A binder for this site has to cover a largely nonpolar helical surface while also accommodating the charged side chains and exposed loop backbone around it. The target is a 23S rRNA (guanosine2251-2'-O)-methyltransferase from Acidobacteriota, and the binder is an 82-residue minibinder. All structures and outcomes here are computed, and none has been tested experimentally.

Target sequence: MIIYGVNAVKECVKANKKNIEYIYFSRKKLGFEVRGIPVIRKDKNILTKIAKTNEHQGVIAKLKSFEYAKLESVISDKENINLVYLDRVNDPHNLGAAIRVCECAGIDALIIGEKFGAKVSPAVFKTSTGAVCYLPVCLSENIGEDIEFLRRNGFSLYSVENTENAINLNEFTLKTDKNLFIFGSEGEGISKDILKKSTVITIPMKGKINSLNLSTSVAAFLFRVLI

Starting binder: SREERREILAKLIEIFMEELFELDELQEQMAQGDLTEEEFAEVQARYDGKEEEVDEFLEFLLELMAAFREEEEEEEDEEEDQ

Predicted starting complex, target first:
């Protein structure tokens, strides 16, 4: 996978230098220190061709691999763990922004659906400003089954949804140690089966949530609850 | 110190939440349909300005959190080297 952007490449080098095959740059200076990785100057047009975009800011890197984390592995041997499930985020910019928020809030892993929505891509590395290098991302083939797995492992479920009986975020205090925070897609919301199994919390906004982008809603909730 | 950084973040997050509530109030005013054309345009302009301020504030918070974390990591590394 070719990733691009000064901050995305810098953070991926910092997070796991051994996963970087090479760095190409066309800027006057790379802008950060790197040792033990091939760092090679190339023309801007070569970077654009390799990255398949002009948004690279004069820096690209080739990753040796990118793999989604396994849910079972991310929850192993932890007494305190906070997970986020994002349902059907279609825009890579929104996914990257949400990843950045989750990483800053200290979320231990993000869950996304395998079938629908954006996946981790070079654009997500760029838009998360490299936060995806630190935040494990799990793919869920069946969110209902994964939720039951988490419940059997002692997780409390919190759905952020504007329903009549939801707890107001201003009155909510997190008291559980293993948590899944669930955010629905714009327009469809969270399924009734999930809502029945979760504590439902509303951000006290009367309009459609969604004059706010997803990352702002995730930030409002997670920063209030975890920070 | 770490304690001071956490107190600063807590205060800034409260301000962020207050700004979101103000944005919601403006949206609610526009949705009710009681406004003249001129009043609607005025509320819409306030909403647009507030929305931009909220977006800029979130960006600032994310950058501040990253900077605070980097400072804390440097402090921990120095303690371990002693």
């Amino acid at each position: 996978m070719i990733i691009y952007g000064v901050n995305a490449v810098k953070e991926c080098v910092k997070a796991n230098k051994k996963n970087i095959e090479y760095i190409y740059f066309s800027r006057k200076k790379l802008g950060f220190e790197v040792r033990g990785i091939p760092v090679i100057r190339k023309d801007k047009n070569i970077l654009t061709k390799i990255a398949k975009t002009n948004e690279h800011q004069g820096v690209i890197a080739k990753l040796k691999s990118f793999e989604y984390a396994k849910l079972e592995s991310v929850i192993s041997d932890k007494e305190n763990i906070n997970l986020v499930y994002l349902d059907r985020v279609n825009d890579p910019h929104n996914l990257g922004a949400a990843i950045r928020v989750c990483e800053c809030a200290g979320i231990d892993a993000l869950i996304i659906g395998e079938k629908f929505g954006a996946k981790v891509s070079p654009a997500v590395f760029k838009t998360s400003t490299g936060a995806v290098c630190y935040l494990p991302v799990c793919l869920s083939e069946n969110i209902g089954e994964d939720i039951e797995f988490l419940r059997r492992n002692g997780f409390s479920l919190y759905s952020v949804e504007n329903t009549e009986n939801a707890i107001n975020l201003n009155e909510f205090t997190l008291k559980t140690d293993k948590n899944l925070f669930i955010f629905g897609s714009e327009g469809e919301g969270i399924s009734k089966d999930i809502l029945k199994k979760s504590t439902v919390i509303t951000i006290p906004m009367k309009g459609k949530i969604n004059s706010l982008n997803l990352s702002t809603s995730v930030a409002a909730f997670l920063f209030r609850v975890l920070i | 110190s770490r304690e001071e950084r956490r107190e600063i973040l807590a205060k800034l997050i409260e301000i962020f939440m207050e700004e979101l509530f103000e944005l919601d109030e403006l949206q609610e005013q526009m949705a009710q349909g009681d406004l003249t054309e001129e009043e609607f345009a005025e509320v819409q302009a306030r909403y647009d300005g507030k929305e931009e301020e909220v977006d800029e504030f979130l960006e600032f918070l994310l950058e501040l959190m990253a900077a605070f974390r980097e400072e804390e990591e440097e402090e921990e590394d120095e303690e371990e080297d002693q």

The binder's first helix runs past the target's Ala219, Ala220 and Phe223 to the loop around Lys206. Its second helix shares Phe223 and covers the target's Arg100 to Cys104. Each trial modifies the incumbent, the best design so far. Residues numbered below 100 are the binder's unless stated otherwise.

The first trial combines L9V and E63Y. Leu9 grazes the target's Ile227, and Glu63 grazes Arg100. The pair is predicted to hurt binding. Val9 has no steady contact and Tyr63 remains marginal, while Leu58 leaves Phe223 and Arg69 loses its hydrogen bond to the Glu103 backbone. These indirect losses may explain the decline.

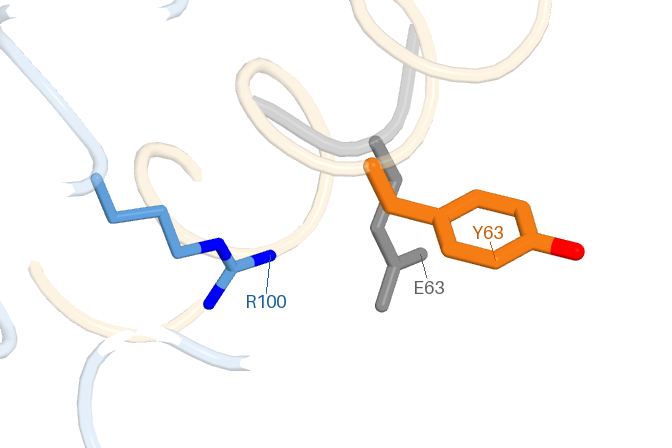
E63Y beside the target's Arg100, with the old side chain gray, the new one orange and target residues blue. Here and below, any dashes link polar atoms that lie close in one sampled model; a bond that most other predictions lack is treated as absent in the text.

Next, L62I and M65Q are examined. Leu62 rests on the target's Arg100, Val101 and Cys104, and Met65 on Cys104, Phe223 and Ile227. Predicted binding is greatly diminished. No reliable bound arrangement emerges, perhaps because reshaping one nonpolar side chain while making its neighbor polar disturbs too much of the same patch.

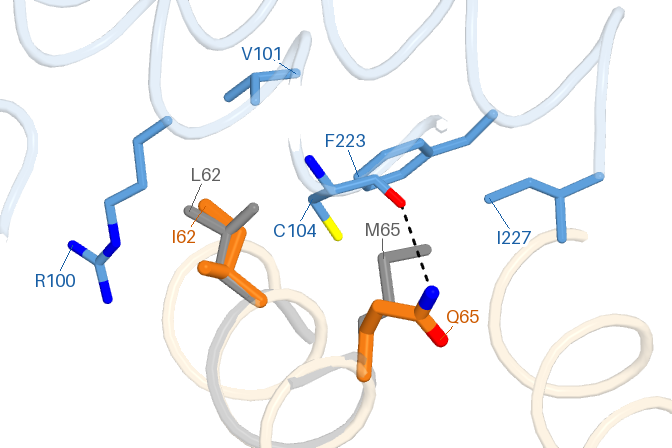
L62I and M65Q among the target's Arg100, Val101, Cys104, Phe223 and Ile227.

D24H comes with L62D. Asp24 lies against the target's Met205 and Lys206 and hydrogen-bonds to the backbone of Lys206 and Gly207, while Leu62 covers Val101 and its neighbors. The variant's predicted affinity is far lower than the incumbent's. Its placement is uncertain. Histidine probably cannot reproduce the carboxylate's backbone bonds, and Asp62 would put a charge on a nonpolar surface.

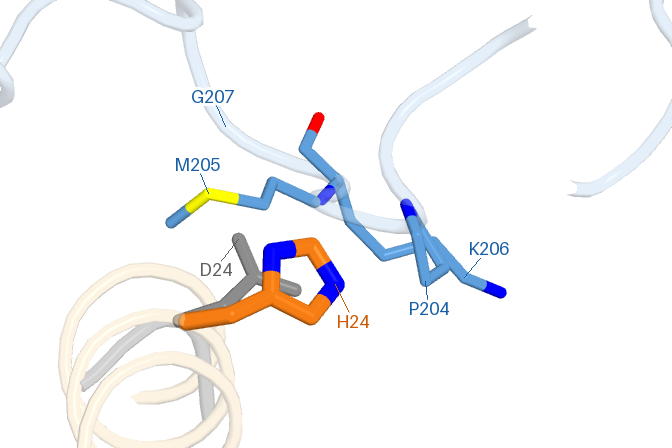
D24H, overlaid on the earlier pose, at the target's Pro204 to Gly207.

A10R and A66N replace alanines that have no steady target contact. In this variant, modelled recognition of the target is improved over the incumbent. Arg10 brushes the target's Ile227, Asn66 brushes Glu103 and Cys104, and Leu20 gains contact with Thr216. Longer polar side chains may suit the partly exposed rim, though such light contacts explain little. Both changes are carried forward.

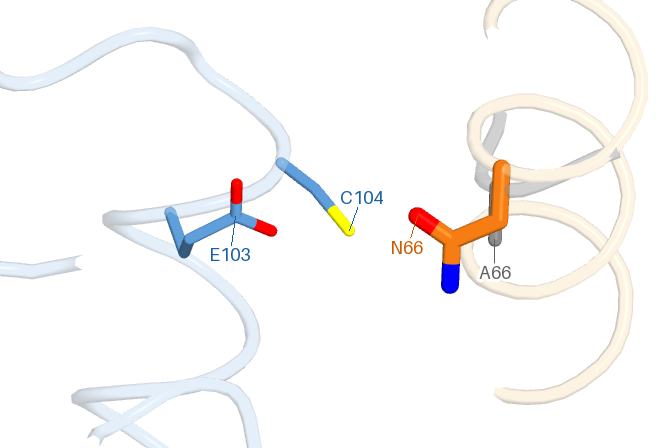
A66N next to the target's Glu103 and Cys104.

F16M and R69Y alter a ring that sits on the target's Ala219 and Ala220 and an arginine that forms a salt bridge with Glu103. They are predicted to render the binder much less potent. The model cannot place it confidently. Small alanines plausibly leave room that a broad ring fills better than methionine, and tyrosine cannot preserve the charge pair.

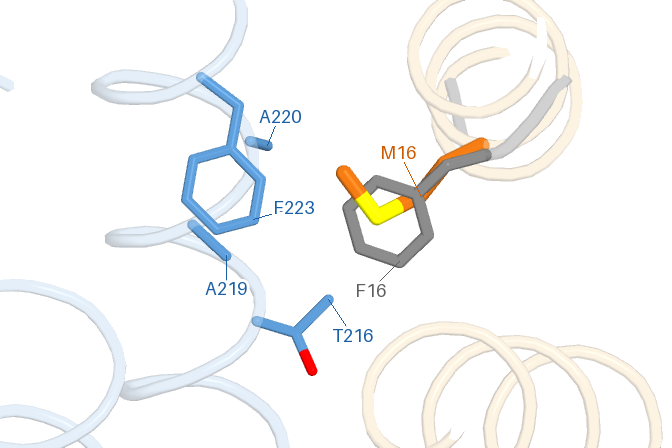
F16M over the target's Thr216, Ala219, Ala220 and Phe223.

F16I alters the same ring over the target's alanines, while Q27V replaces a glutamine hydrogen-bonded to Ser211. Together they hurt predicted binding severely. Again there is no dependable pose. Removal of the ring is common to this trial and the previous one, which suggests it matters, but Val27 also has no side-chain group for hydrogen bonding.

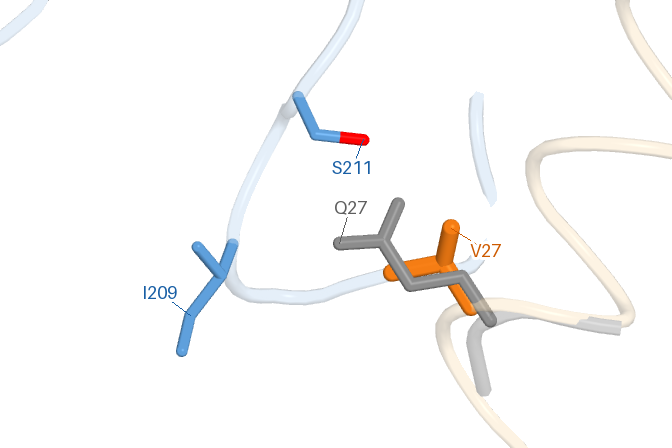
Q27V, overlaid on the earlier pose, near the target's Ile209 and Ser211.

Here L58S and N66I are examined. Leu58 packs against the target's Ala219 and Phe223, and Asn66 lightly touches Glu103 and Cys104. Computed binding drops sharply. Ser58 only skims Thr216 and Ala219, and Ile66 skims Cys104. The first helix gains some contacts but loses hydrogen bonds to Gly207 and Ser211. Serine likely leaves a central gap that lets the binder shift.

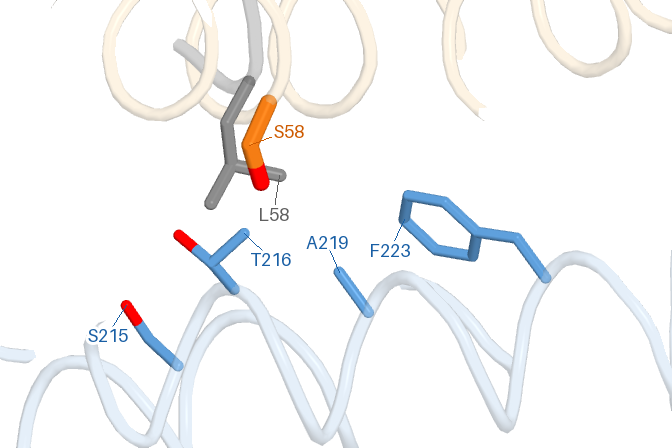
L58S facing the target's Ser215, Thr216, Ala219 and Phe223.

L61I and L62V replace leucines that touch, respectively, the target's Phe223 and its Arg100, Val101 and Cys104. Predicted affinity is lower than the incumbent's. Ile61 keeps Phe223, and Val62 keeps Arg100 and Cys104 but misses Val101. Valine may be too small here, and adjacent beta-branched residues may weaken the helix.

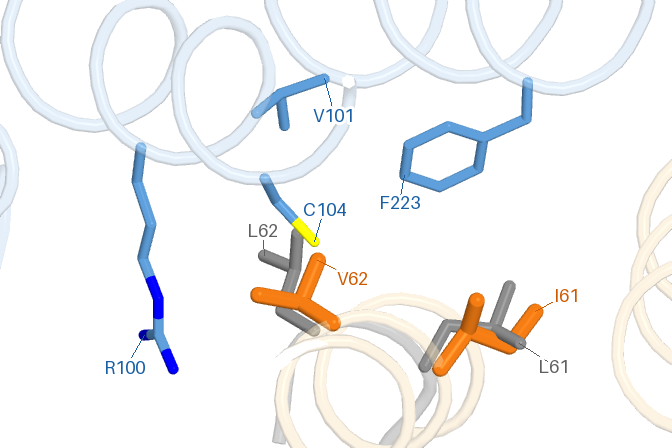
L61I and L62V against the target's Arg100, Val101, Cys104 and Phe223.

F21Y is paired with L62F. Phe21 lies on the target's Pro204 and Met205, and Leu62 on Arg100, Val101 and Cys104. Modelled recognition is about equal to the incumbent's. Both new residues retain those partners, with Tyr21 adding a hydrogen bond to Asn170 and Phe62 reaching Phe223. There seems to be room for larger side chains, but added contact brings no net benefit and neither change is kept.

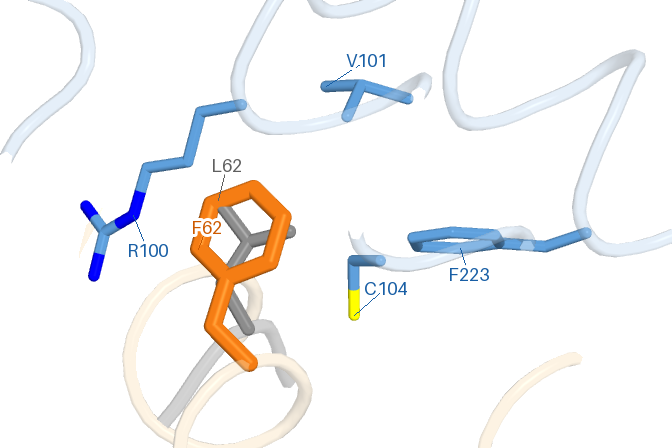
L62F among the target's Arg100, Val101, Cys104 and Phe223.

L62V and M65Q alter the leucine and methionine that together span the target's surface from Arg100 and Val101 across Cys104 to Phe223 and Ile227. They render the binder less potent in the prediction. Val62 loses Val101, and Gln65 retains only Cys104. Reduced cover of the nonpolar patch is the likely cost.

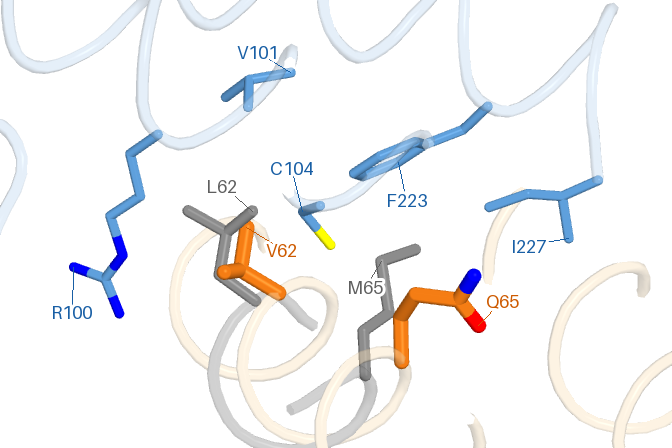
L62V and M65Q with the target's Arg100, Val101, Cys104, Phe223 and Ile227.

D24W replaces the aspartate bonded to the backbone of the target's Lys206 and Gly207, and M65A the methionine on Cys104, Phe223 and Ile227. The combination is predicted to hurt binding greatly. No convincing complex results. Tryptophan is bulky and cannot accept those hydrogen bonds, while alanine has little reach, so both ends of the interface probably suffer.

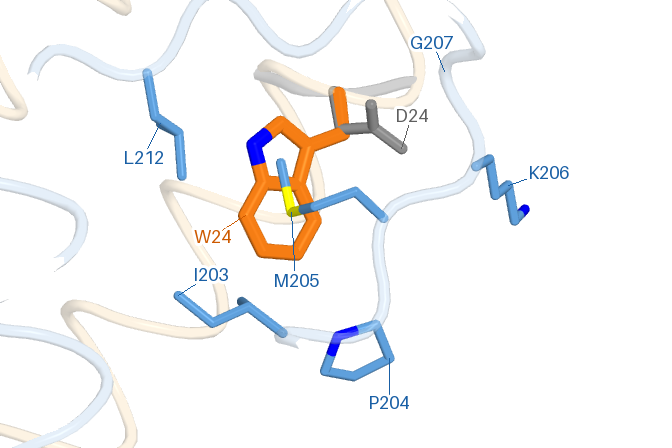
D24W, overlaid on the earlier pose, beside the target's Ile203 to Gly207 and Leu212.

E14D and L62I come next. Glu14 makes only glancing contact with the target's Arg224, and Leu62 covers Arg100, Val101 and Cys104. Predicted binding is enhanced. Asp14 forms a salt bridge with Arg224, while Ile62 keeps Arg100 and Cys104 but loses Val101. Gln27 also meets Ile209, and Glu70 pairs with the target's Lys14. The shorter acid may position its charge better, and Val101 contact appears dispensable in this setting. Both changes enter the incumbent.

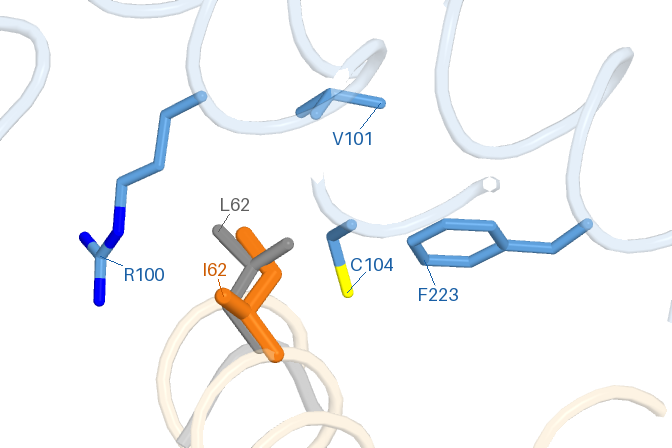
L62I beside the target's Arg100, Val101, Cys104 and Phe223.

E28Q and M65Q replace a glutamate now touching the target's Gly207 and a methionine now on Cys104 and Phe223. The variant's computed affinity is lower. Gln28 lies against Lys206, and Gln65 hydrogen-bonds to the Cys104 backbone but leaves Phe223. Phe16 also loses Ala219. The new bond apparently does not make up for the lost packing and charge.

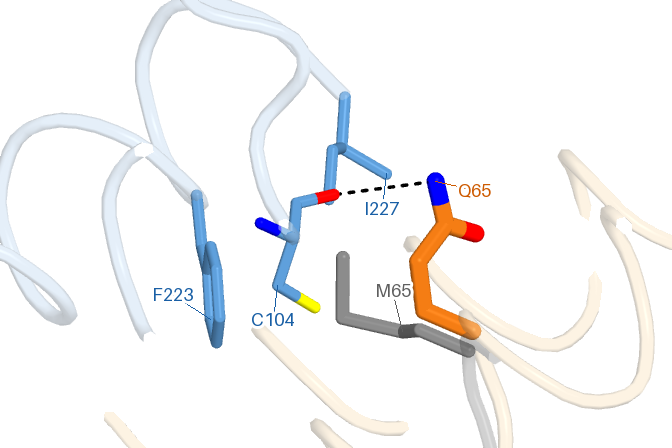
M65Q near the target's Cys104, Phe223 and Ile227.

M17F is combined with F21Y. Met17 touches the target's Ala220, and Phe21 touches Pro204. Recognition is predicted to improve over the incumbent. Phe17 spans Leu169, Ala220 and Arg224, and Tyr21 settles on Met205, although contacts with Thr216 and Ile209 disappear elsewhere. The wider cover by Phe17 is a plausible cause, but it is never tested alone. Both changes are retained.

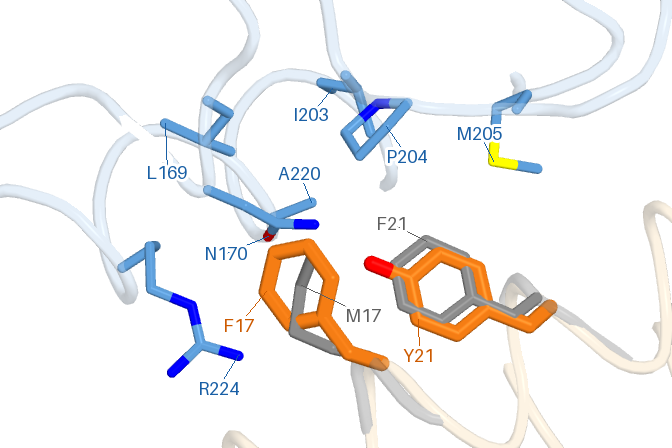
M17F and F21Y amid the target's Leu169, Asn170, Ile203 to Met205, Ala220 and Arg224.

L20I and M65H alter a leucine on the target's Leu212 and the methionine on Cys104 and Phe223. They leave the binder neither more nor less potent in the prediction. Ile20 adds Met205 and Thr216, while Tyr21 loses Met205. His65 gives up Phe223 but packs against Cys104 and Ile227 and bonds to the Cys104 backbone. Gains and losses may cancel, and the incumbent stays.

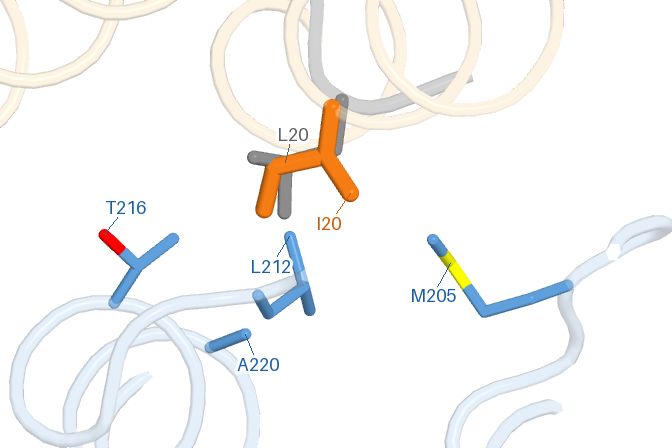
L20I among the target's Met205, Leu212, Thr216 and Ala220.

I13V and E28D shorten an isoleucine on the target's Phe223 and Ile227 and a glutamate on Lys206. The pair is roughly neutral for predicted binding. Val13 keeps Phe223 and trades Ile227 for Arg224, while Asp28 only grazes Lys206. Preserving nonpolar and acidic character, respectively, may be enough. Neither change is adopted.

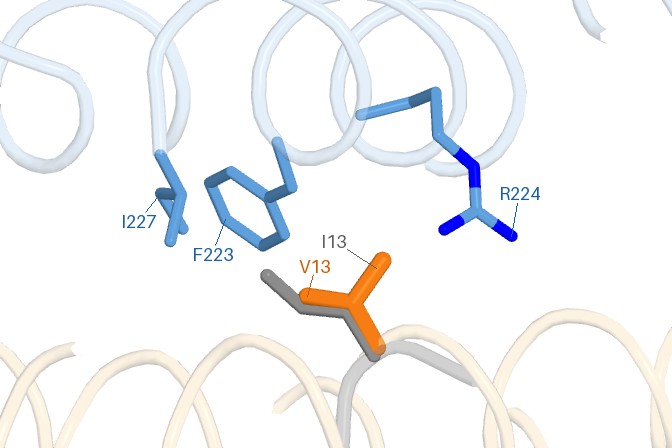
I13V against the target's Phe223, Arg224 and Ile227.

The best design overall carries A10R, E14D, M17F, F21Y, L62I and A66N. It has a confidently modelled interface and is predicted to bind far better than the start.

Final binder: SREERREILRKLIDIFFEELYELDELQEQMAQGDLTEEEFAEVQARYDGKEEEVDEFLEFLIELMNAFREEEEEEEDEEEDQ

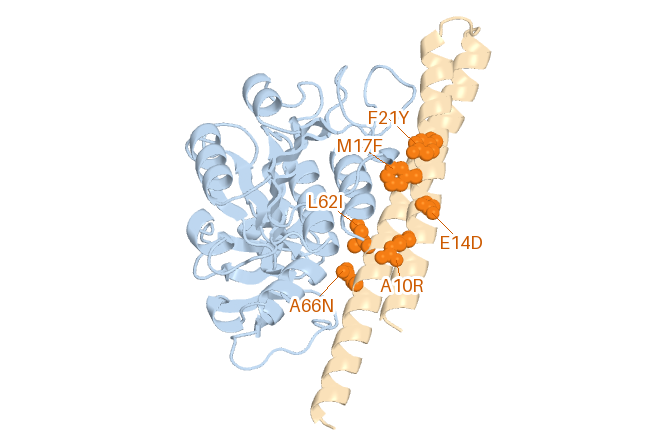
The final complex, with the target pale blue, the binder pale orange and side chains that differ from the start as orange spheres.

The predictions favor a continuous nonpolar face over the target's Ala219, Ala220 and Phe223, formed by the binder's Ile13, Phe16, Phe17, Leu58 and Leu61, with Leu20 and Tyr21 extending it to Leu212 and Met205. Near Cys104, position 62 accepts leucine, isoleucine or phenylalanine, depending on the accompanying changes. Position 65 favors methionine, though histidine is tolerated alongside Ile20.

Around that face, the favored designs place Asp24 against the backbone of the target's Lys206 and Gly207, and pair the binder's Asp14, Glu59 and Arg69 with the target's Arg224, Arg100 and Glu103. The predictions argue against removing the ring at 16, bulky replacements at 24, serine at 58, valine or aspartate at 62, and glutamine or alanine at 65. Because every trial changes two residues, each preference is an inference from combinations.